The target was the bacterial ATP synthase epsilon chain.

Target sequence: MAALQVELVAADRKVWEGEASQVSARSVEGDLGVLPGHQPMLCVLAEGEVRINSGGWRTATVDGGFMSVDHDRVTIVAETVDAAGMGS

Starting nanobody binder, numbered sequentially along the chain: QVQLVETGGGLVQAGGSLRLSCAASGNISLILRIGWYRQAPGKQRELVAAIKLLGRLIYADSVQGRFTISRDNAKNAVYLQMNSLTPEDTAVYFCNARLFNLERPDKIPDYWGQGTQVTVSS

The two are predicted to dock like this:
Amino acid sequence: MAALQVELVAADRKVWEGEASQVSARSVEGDLGVLPGHQPMLCVLAEGEVRINSGGWRTATVDGGFMSVDHDRVTIVAETVDAAGMGS
Amino acid sequence: QVQLVETGGGLVQAGGSLRLSCAASGNISLILRIGWYRQAPGKQRELVAAIKLLGRLIYADSVQGRFTISRDNAKNAVYLQMNSLTPEDTAVYFCNARLFNLERPDKIPDYWGQGTQVTVSS
């Protein structure tokens, strides 16, 4: 049973959405990981990788942004997303 | 619910300067990018300058070195100092912001001001 519902949104498109067991990202406060059951959180992302484990790890690079976690929904927004490692 | 109000436009002779201001109000807490576009008659709107979330500055090549964008976070205001103006800078200048909205997290809406006219005469 997958537990996180994830959206990765760029300024020009929704880059990826799906279920995941884990998300990791680089916040301006340090690296963090999100598992199912994580408490509500909003953080500012540094420039760097966002990794999503959905039947294997998928990686995007963002130029800064926000990550919101609420009731197992994870929304990542950034103006620019390099999604070569995400697949569609 | 987001309002952007531009001031500071007007008529100026070539070689002159103007300073544009954009006051932002409403639900503006999560700005990904804020800055200025311009549109001359018969042309497409083009980016002039912007400040990204982490502080990086972007300038169009045509204004690099002549225009300076700055921000006052306490006032939620963004400024565009325009020096060494030429007639090619004549346009309506629009304040623009891209925001993350927690109530609609699947969208990154653009917000636009009404624009302010800048006219540079020879």
């Amino acid at each position: 049973m997958a537990a996180l519902q994830v959206e990765l949104v760029a300024a020009d498109r929704k880059v990826w959405e799906g279920e995941a067991s884990q998300v990791s990202a680089r916040s301006v406060e340090g690296d963090l990981g999100v598992l199912p059951g994580h408490q509500p959180m909003l953080c500012v992302l540094a420039e760097g990788e966002v990794r999503i484990n959905s039947g294997g790890w998928r990686t995007a690079t963002v130029d800064g942004g926000f990550m919101s976690v609420d009731h197992d929904r994870v929304t990542i927004v950034a103006e620019t997303v390099d999604a070569a490692g995400m697949g569609s | 619910q987001v309002q952007l109000v531009e001031t500071g436009g007007g008529l100026v002779q070539a070689g002159g300067s103007l300073r544009l201001s954009c006051a932002a109000s409403g639900n503006i807490s999560l700005i990904l990018r804020i800055g200025w576009y311009r549109q001359a008659p018969g042309k497409q709107r083009e980016l002039v300058a912007a400040i990204k979330l982490l502080g990086r500055l972007i300038y169009a090549d045509s204004v690099q070195g002549r225009f300076t964008i700055s921000r006052d976070n306490a006032k939620n205001a963004v400024y565009l100092q325009m020096n060494s103006l030429t007639p090619e800078d004549t346009a309506v200048y629009f304040c623009n912001a891209r925001l993350f909205n927690l109530e609609r997290p699947d969208k990154i809406p653009d917000y636009w001001g009404q624009g302010t006219q800048v006219t540079v005469s020879s």

All structures and outcomes were computed, not measured in an assay.

## Step 1: R33Y

The starting binder, the initial working design, received R33Y in CDR1. R33 had packed against the target's E79 and formed a salt bridge with it. The variant was predicted to engage the target less tightly and was dropped. Y33 still touched E79, but a neutral ring cannot pair with a carboxylate's charge, which probably explained the decline.

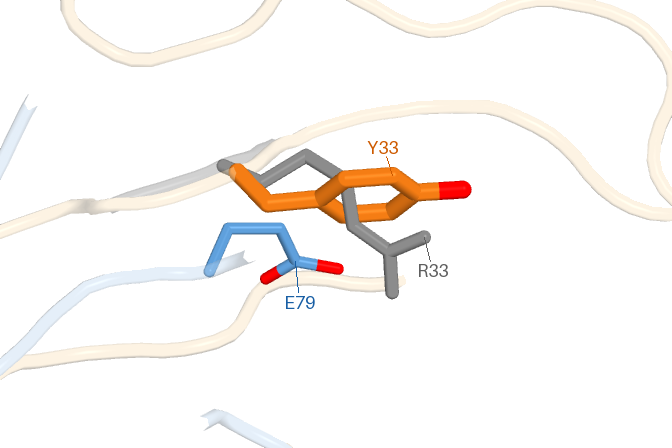
R33Y beside E79, with the old side chain gray, the new one orange and target residues blue. Each close-up shows one of several predicted models, with close polar atoms joined by dashes; a bond that most other predictions lack is treated as absent in the text.

## Step 2: L30P/I31P/L54I

In CDR1, L30 had contacted the target's L42 and F66, and I31 had grazed F66. In CDR2, L54 had rested on the target's A46 and G64. The variant underperformed the working design in the prediction and was discarded. P30 kept only F66, P31 made no stable contact, and I54 merely brushed its site. Poorer nonpolar packing in either loop could have been responsible.

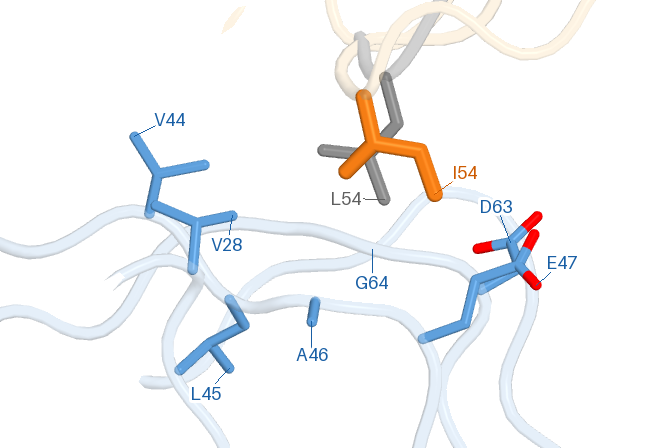
L54I among target residues including A46 and G64.

## Step 3: L99K/F100V/D106N

In CDR3, F100 had covered the target's F66, S68, T75 and V77, D106 had grazed E7 and V9, and L99 had lacked stable contacts. With these swaps, the modelled interaction strengthened, and the variant became the working design.

V100 kept F66 and V77, K99 remained free, and N106 made only glancing contacts. The binder's L32 gained the target's G65 and A78, and L102 gained S68. The smaller valine may have let its neighbors settle closer, or removing an acid near the target's E7 may have helped; neither was isolated.

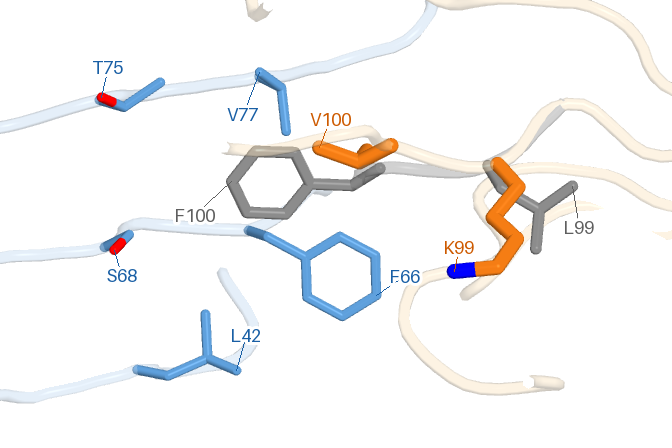
F100V and L99K with the target's L42, F66, S68, T75 and V77.

## Step 4: R33N/L54V/V100A

R33 had paired with the target's E79, L54 had lain against A46 and G64, and V100 against F66 and V77. The binder bearing these swaps was expected to bind less tightly and was set aside. N33 offered E79 a hydrogen bond in place of the salt bridge, V54 barely reached the target, and A100 lost F66. All three shorter side chains plausibly contributed.

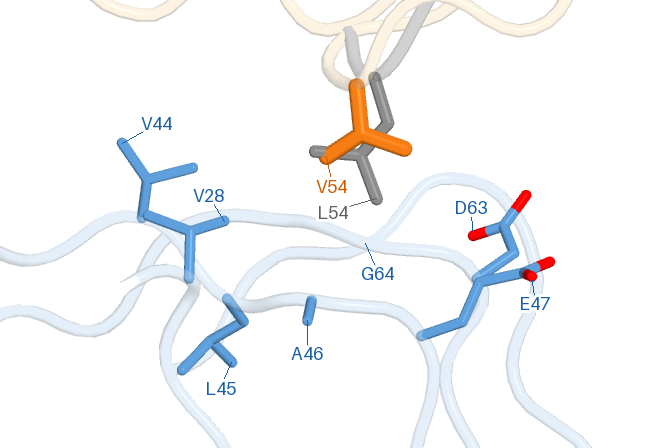
L54V near the target's V28, L45, A46 and G64.

## Step 5: L54G

This swap removed the side chain that had met the target's A46 and G64. The variant fell far short of the working design in the prediction and was dropped. G54 made no lasting contact. Because the swap stood alone, it showed that position 54 mattered, probably through leucine's nonpolar packing, although glycine may also have loosened CDR2.

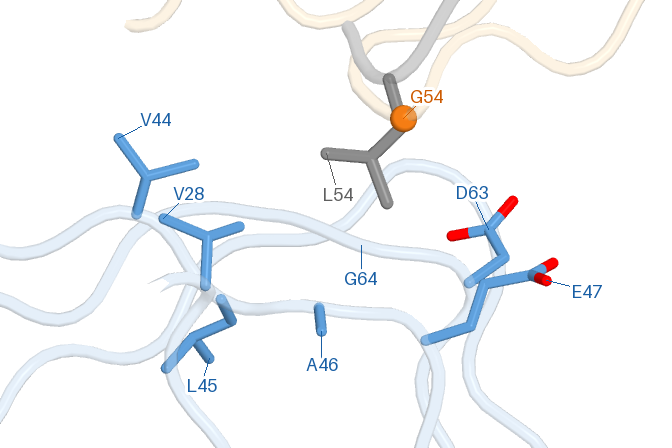
L54G with target residues including V44, A46 and G64.

## Step 6: L30F/L102F/P105A

L30 had touched the target's L42 and F66, L102 had touched S68 and T75, and P105 had touched T75. Once the swaps were introduced, the computed interaction remained about the same, so the working design was kept. F30 preserved both contacts, F102 added L42, F66 and V77, and A105 only skimmed the surface. The extra aromatic packing either added little or was offset by losing the proline.

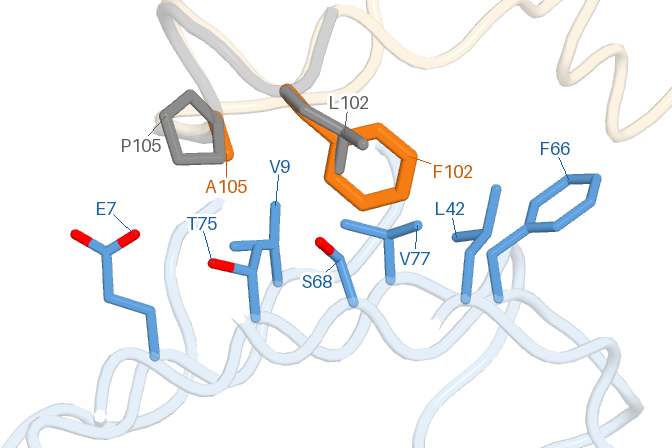
L102F and P105A near the target's V9, L42, F66, S68, T75 and V77.

## Step 7: L30V/L53Y/I108V

L30 had contacted the target's L42 and F66, L53 had covered V44, G65 and F66, and I108 had rested on A10 and A11. The variant was predicted to engage far less tightly and was discarded. It could not be placed reliably on the target, so contacts offered no explanation, though each swap had reshaped a nonpolar anchor in a different loop.

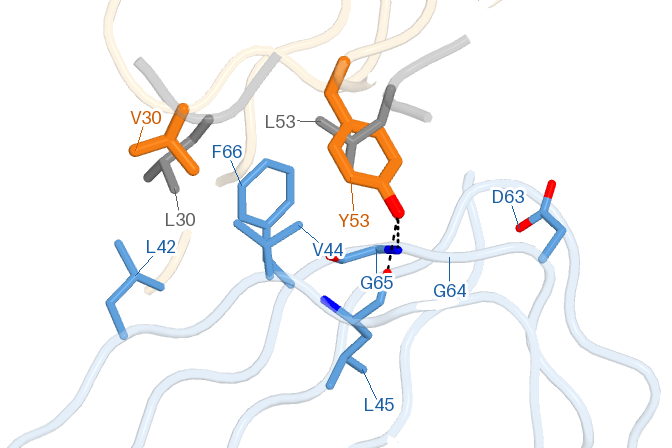
L53Y and L30V with target residues including L42, V44, G65 and F66.

## Step 8: L30M/K52V/N106I

K52 in CDR2 had formed salt bridges with the target's D63 and E79. L30 had met L42 and F66, and N106 had grazed V9, R13 and K14. The variant's predicted performance was far below that of the working design, and it was dropped. M30 kept its partners and I106 remained peripheral, but V52 only packed against E79. Losing both charge pairs was the likeliest cause, even though the binder's R56 picked up D63.

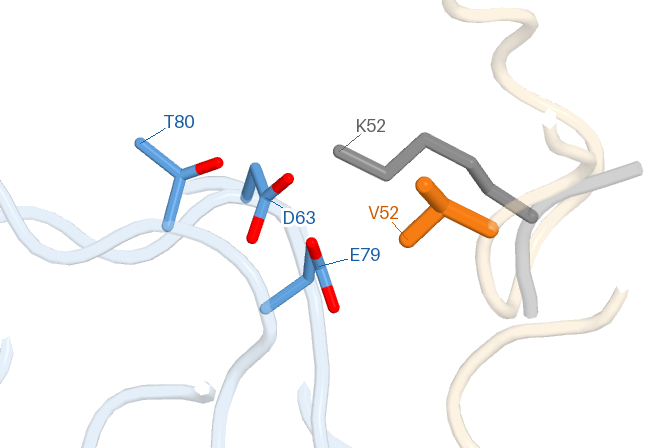
K52V beside the target's D63, E79 and T80.

## Step 9: I31L/L54F/R98M

I31 had brushed the target's F66, L54 had contacted A46 and G64, and R98 in CDR3 had paired with E79. With these swaps, the modelled interaction weakened sharply, and none was retained. L31 changed little, while M98 touched A11 and E79 without a salt bridge. F54 shifted to V28, V44 and A46, and the binder's L53 lost V44. The missing charge, crowding by the ring, or both may have been responsible.

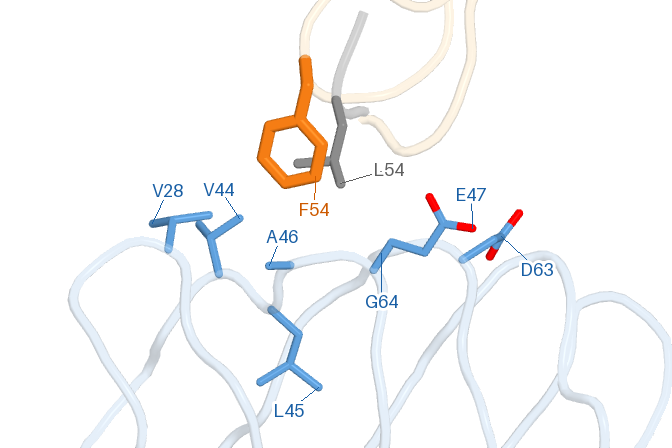
L54F among target residues including V28, V44 and A46.

## Step 10: L32D/L54R/L102A

L32 in CDR1 had lain against the target's G65, F66 and A78, L54 against A46 and G64, and L102 against S68 and T75. The binder bearing these swaps was expected to bind far less tightly and was set aside. No dependable bound arrangement emerged. Burying charges at 32 and 54 against largely nonpolar surface would be costly, but this explanation remained an inference.

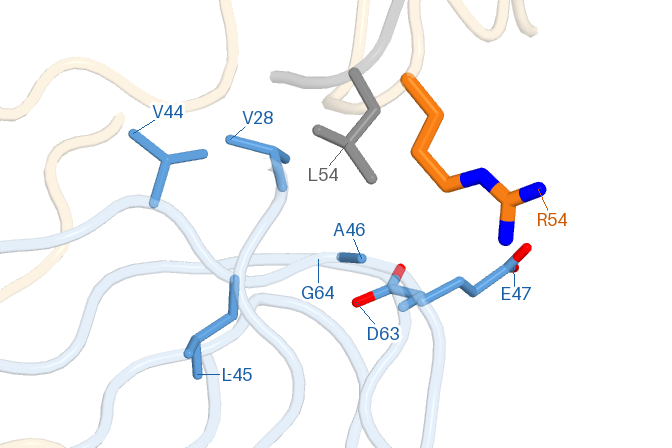
L54R near the target's A46 and G64, with the variant laid onto the earlier design's pose.

## Step 11: R33Y/L102M/P105S

R33 had paired with the target's E79, L102 had touched S68 and T75, and P105 had touched T75. In the prediction, this variant underperformed the working design, so it was dropped. M102 added V77 and S105 formed a hydrogen bond to E7, but Y33 again lacked the salt bridge. The new contacts apparently failed to offset a swap that had been unfavorable alone.

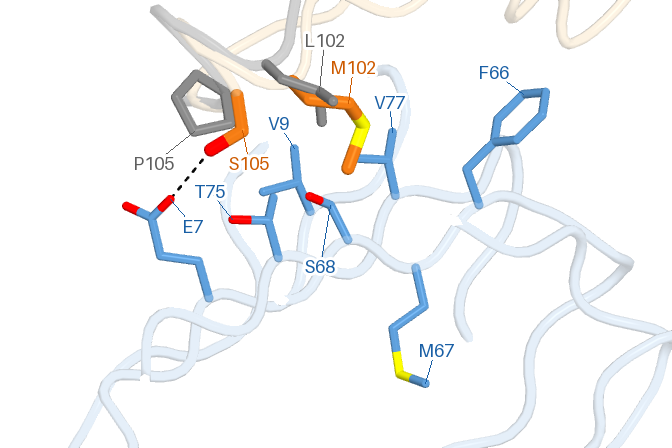
L102M and P105S near the target's E7, S68, T75 and V77.

## Step 12: L54V/P105F/N106L

L54 had rested on the target's A46 and G64 and P105 on T75, while N106 had skimmed V9, R13 and K14. Once these swaps were made, the computed interaction weakened, and they were discarded. V54 made only faint contacts, and neither F105 nor L106 held the target. Valine was probably too short, and the added nonpolar bulk in CDR3 found no partner.

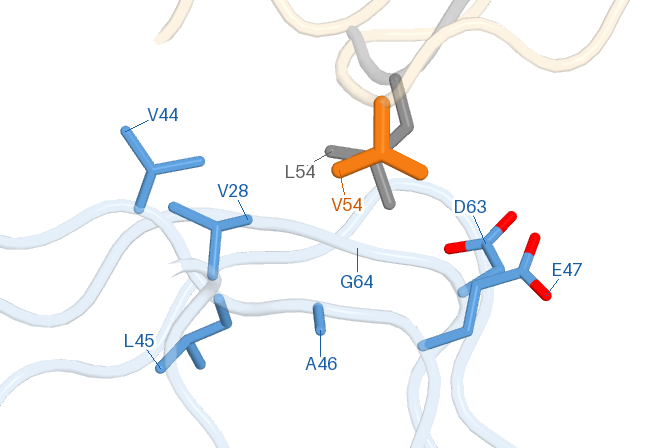
L54V with the target's V28, V44 to E47, D63 and G64.

## Step 13: L30K/L102S/I108V

L30 had contacted the target's L42 and F66, L102 had contacted S68 and T75, and I108 had contacted A10 and A11. The variant was predicted to engage far less tightly and was dropped. Its placement was too uncertain to assign contacts. Lysine would suit the nonpolar patch poorly, and I108V had also appeared in the unplaced variant of step 7, but no swap could be singled out.

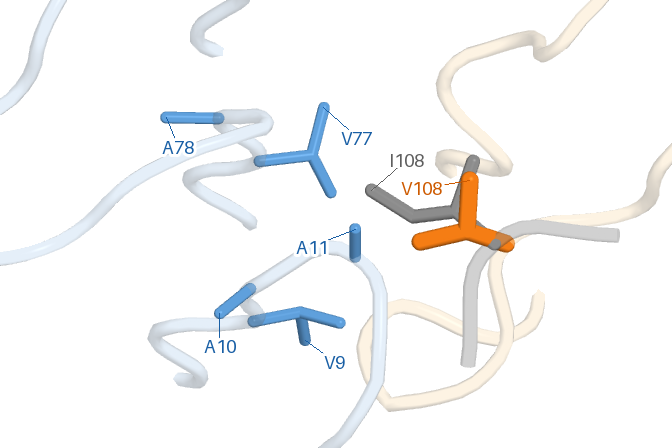
I108V near the target's A10, A11 and V77, with the variant laid onto the earlier design's pose.

## Step 14: L53Y/L54Y/I108L

L53 had covered the target's V44, G65 and F66, L54 had met A46 and G64, and I108 had met A10 and A11. The variant fell far behind the working design in the prediction and was set aside. Y53 lost G65, Y54 traded G64 for V28, and L108 traded A10 for V77. The rings may have been too bulky to lie close against the glycines, although I108L could also have contributed.

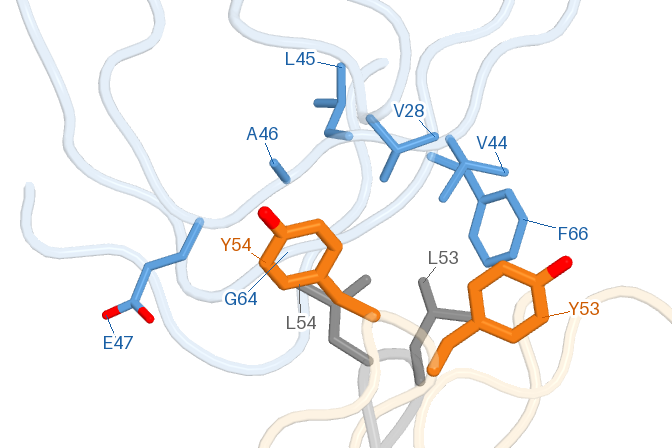
L54Y and L53Y with target residues including V28, V44, A46, G64 and F66.

## Step 15: L102S

L102 had packed against the target's S68 and T75. With serine in its place, the modelled interaction strengthened, and the variant became the working design. S102 made no stable contact, while the binder's R98 gained packing against the target's E79 and P105 against V9. The contacts did not fully explain the gain, but a small polar residue may have let CDR3 settle better. The result also pointed to L30K or I108V as the problem in step 13.

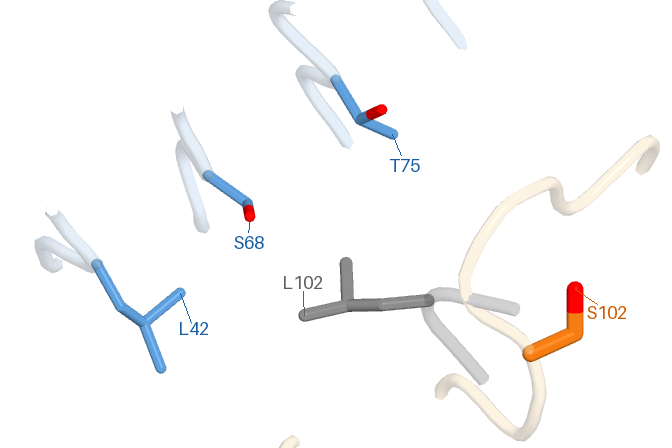
L102S beside the target's L42, S68 and T75.

## Step 16: I28L/R33E/R56K

R33 had formed a salt bridge with the target's E79, and R56 in CDR2 one with E47; I28 had made no lasting contact. The binder bearing these swaps was expected to bind far less tightly and was discarded. L28 stayed clear of the target, K56 lost E47, and E33 placed a negative charge beside E79. Repulsion probably compounded the loss of both salt bridges.

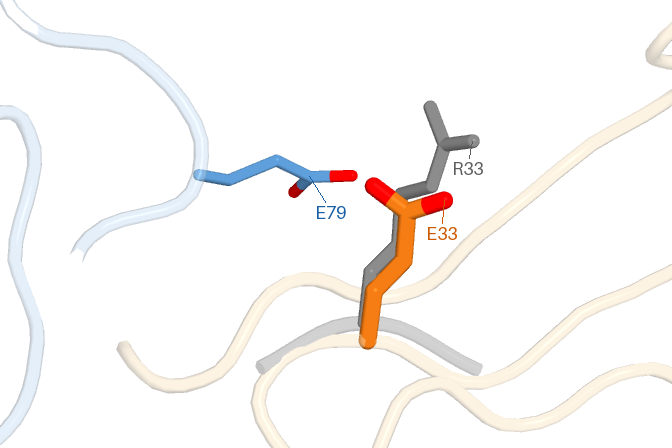
R33E beside the target's E79.

## Step 17: P105L/K107E/P109V

In CDR3, P105 had touched the target's V9 and T75 and K107 had touched D12, while P109 had lacked stable contacts. The variant outperformed the working design in the prediction and replaced it.

L105 only brushed S68, T75 and V77, and neither E107 nor V109 held the target. Instead, the binder's N106 gained a hydrogen bond to the target's E7, V100 gained F66, and L54 gained E47, although L32 lost G65 and A78. Removing two prolines may have let the loop adjust, but no single swap could be credited.

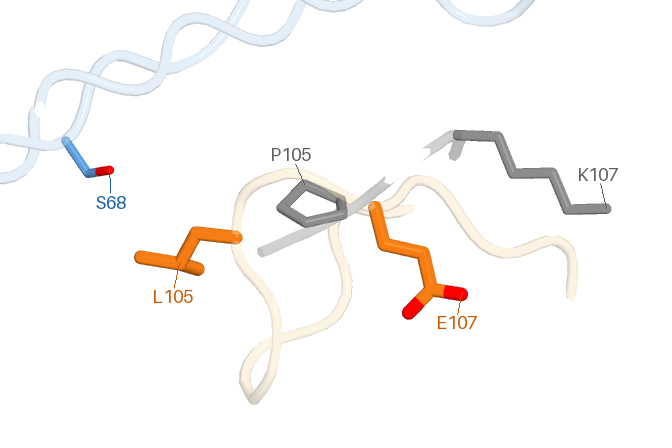
P105L and K107E with the target's S68, the old binder laid onto the new pose.

## Step 18: R33Q

R33 had retained its packing and salt bridge with the target's E79. Once glutamine was introduced, the computed interaction weakened, and the swap was dropped. Q33 barely reached E79, and the binder's K52 also lost its salt bridge to that residue. Polarity alone seemed insufficient here, consistent with a need for arginine's charge and reach.

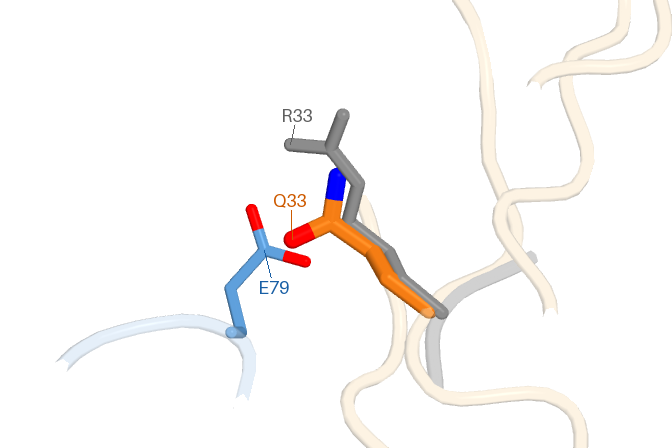
R33Q beside the target's E79.

## Step 19: L105P/N106S/I108L

L105 had skimmed the target's S68, T75 and V77, N106 had packed against and hydrogen-bonded to E7, and I108 had rested on A11 and V77. The variant was predicted to engage far less tightly and was discarded. P105 contacted S68 and T75, S106 kept only the hydrogen bond, and L108 kept both partners. These modest local changes explained little, but the binder's K52 lost its salt bridge to E79 and L54 lost E47, suggesting a wider shift.

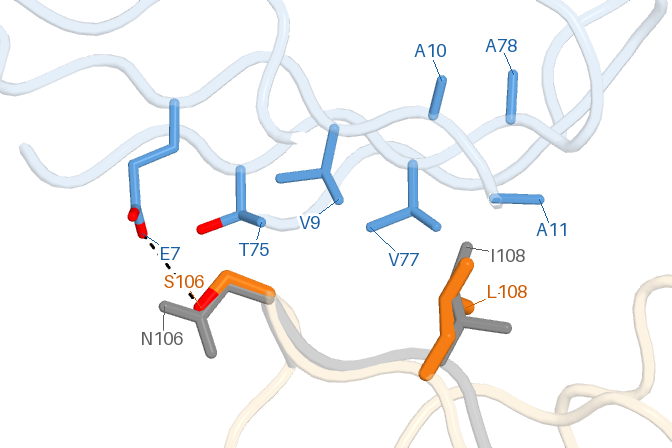
I108L and N106S near the target's E7, A10, A11 and V77.

## The final design

The best design came from step 17 and carried L99K/F100V/L102S/P105L/D106N/K107E/P109V, all in CDR3. It was predicted to bind far better than the starting binder, with a confidently modelled interface.

Final sequence: QVQLVETGGGLVQAGGSLRLSCAASGNISLILRIGWYRQAPGKQRELVAAIKLLGRLIYADSVQGRFTISRDNAKNAVYLQMNSLTPEDTAVYFCNARKVNSERLNEIVDYWGQGTQVTVSS

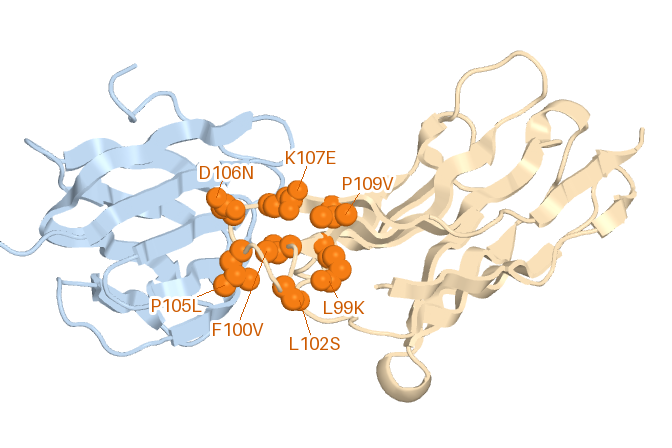
The final complex, with the target pale blue, the binder pale orange and side chains that differ from the start as orange spheres.

## What the target wants

The predictions favored positive charges facing the target's acidic loop residues: the binder's R33, K52 and R98 around E79, K52 also at D63, and R56 at E47. The evidence was firmest for R33, where two single neutral swaps each lowered predicted binding.

They also favored medium-sized aliphatic side chains on the nonpolar surface around the target's F66. The binder's L30, L32, L53 and V100 met F66, L54 covered A46 and G64, and I108 covered A11 and V77. Position 30 appeared to tolerate phenylalanine, whereas every variant that replaced L53, L54 or I108 fared worse, though only L54G was tested alone.

In the rest of CDR3, serine was preferred to leucine at 102, the best design lacked prolines at 105 and 109, and N106 supplied a hydrogen bond to the target's E7. The predictions argued against neutralizing or reversing the charges facing E79, putting charges on the nonpolar patch, shrinking L54, placing aromatic rings at 53 and 54, or adding bulk to CDR3 merely to gain contacts.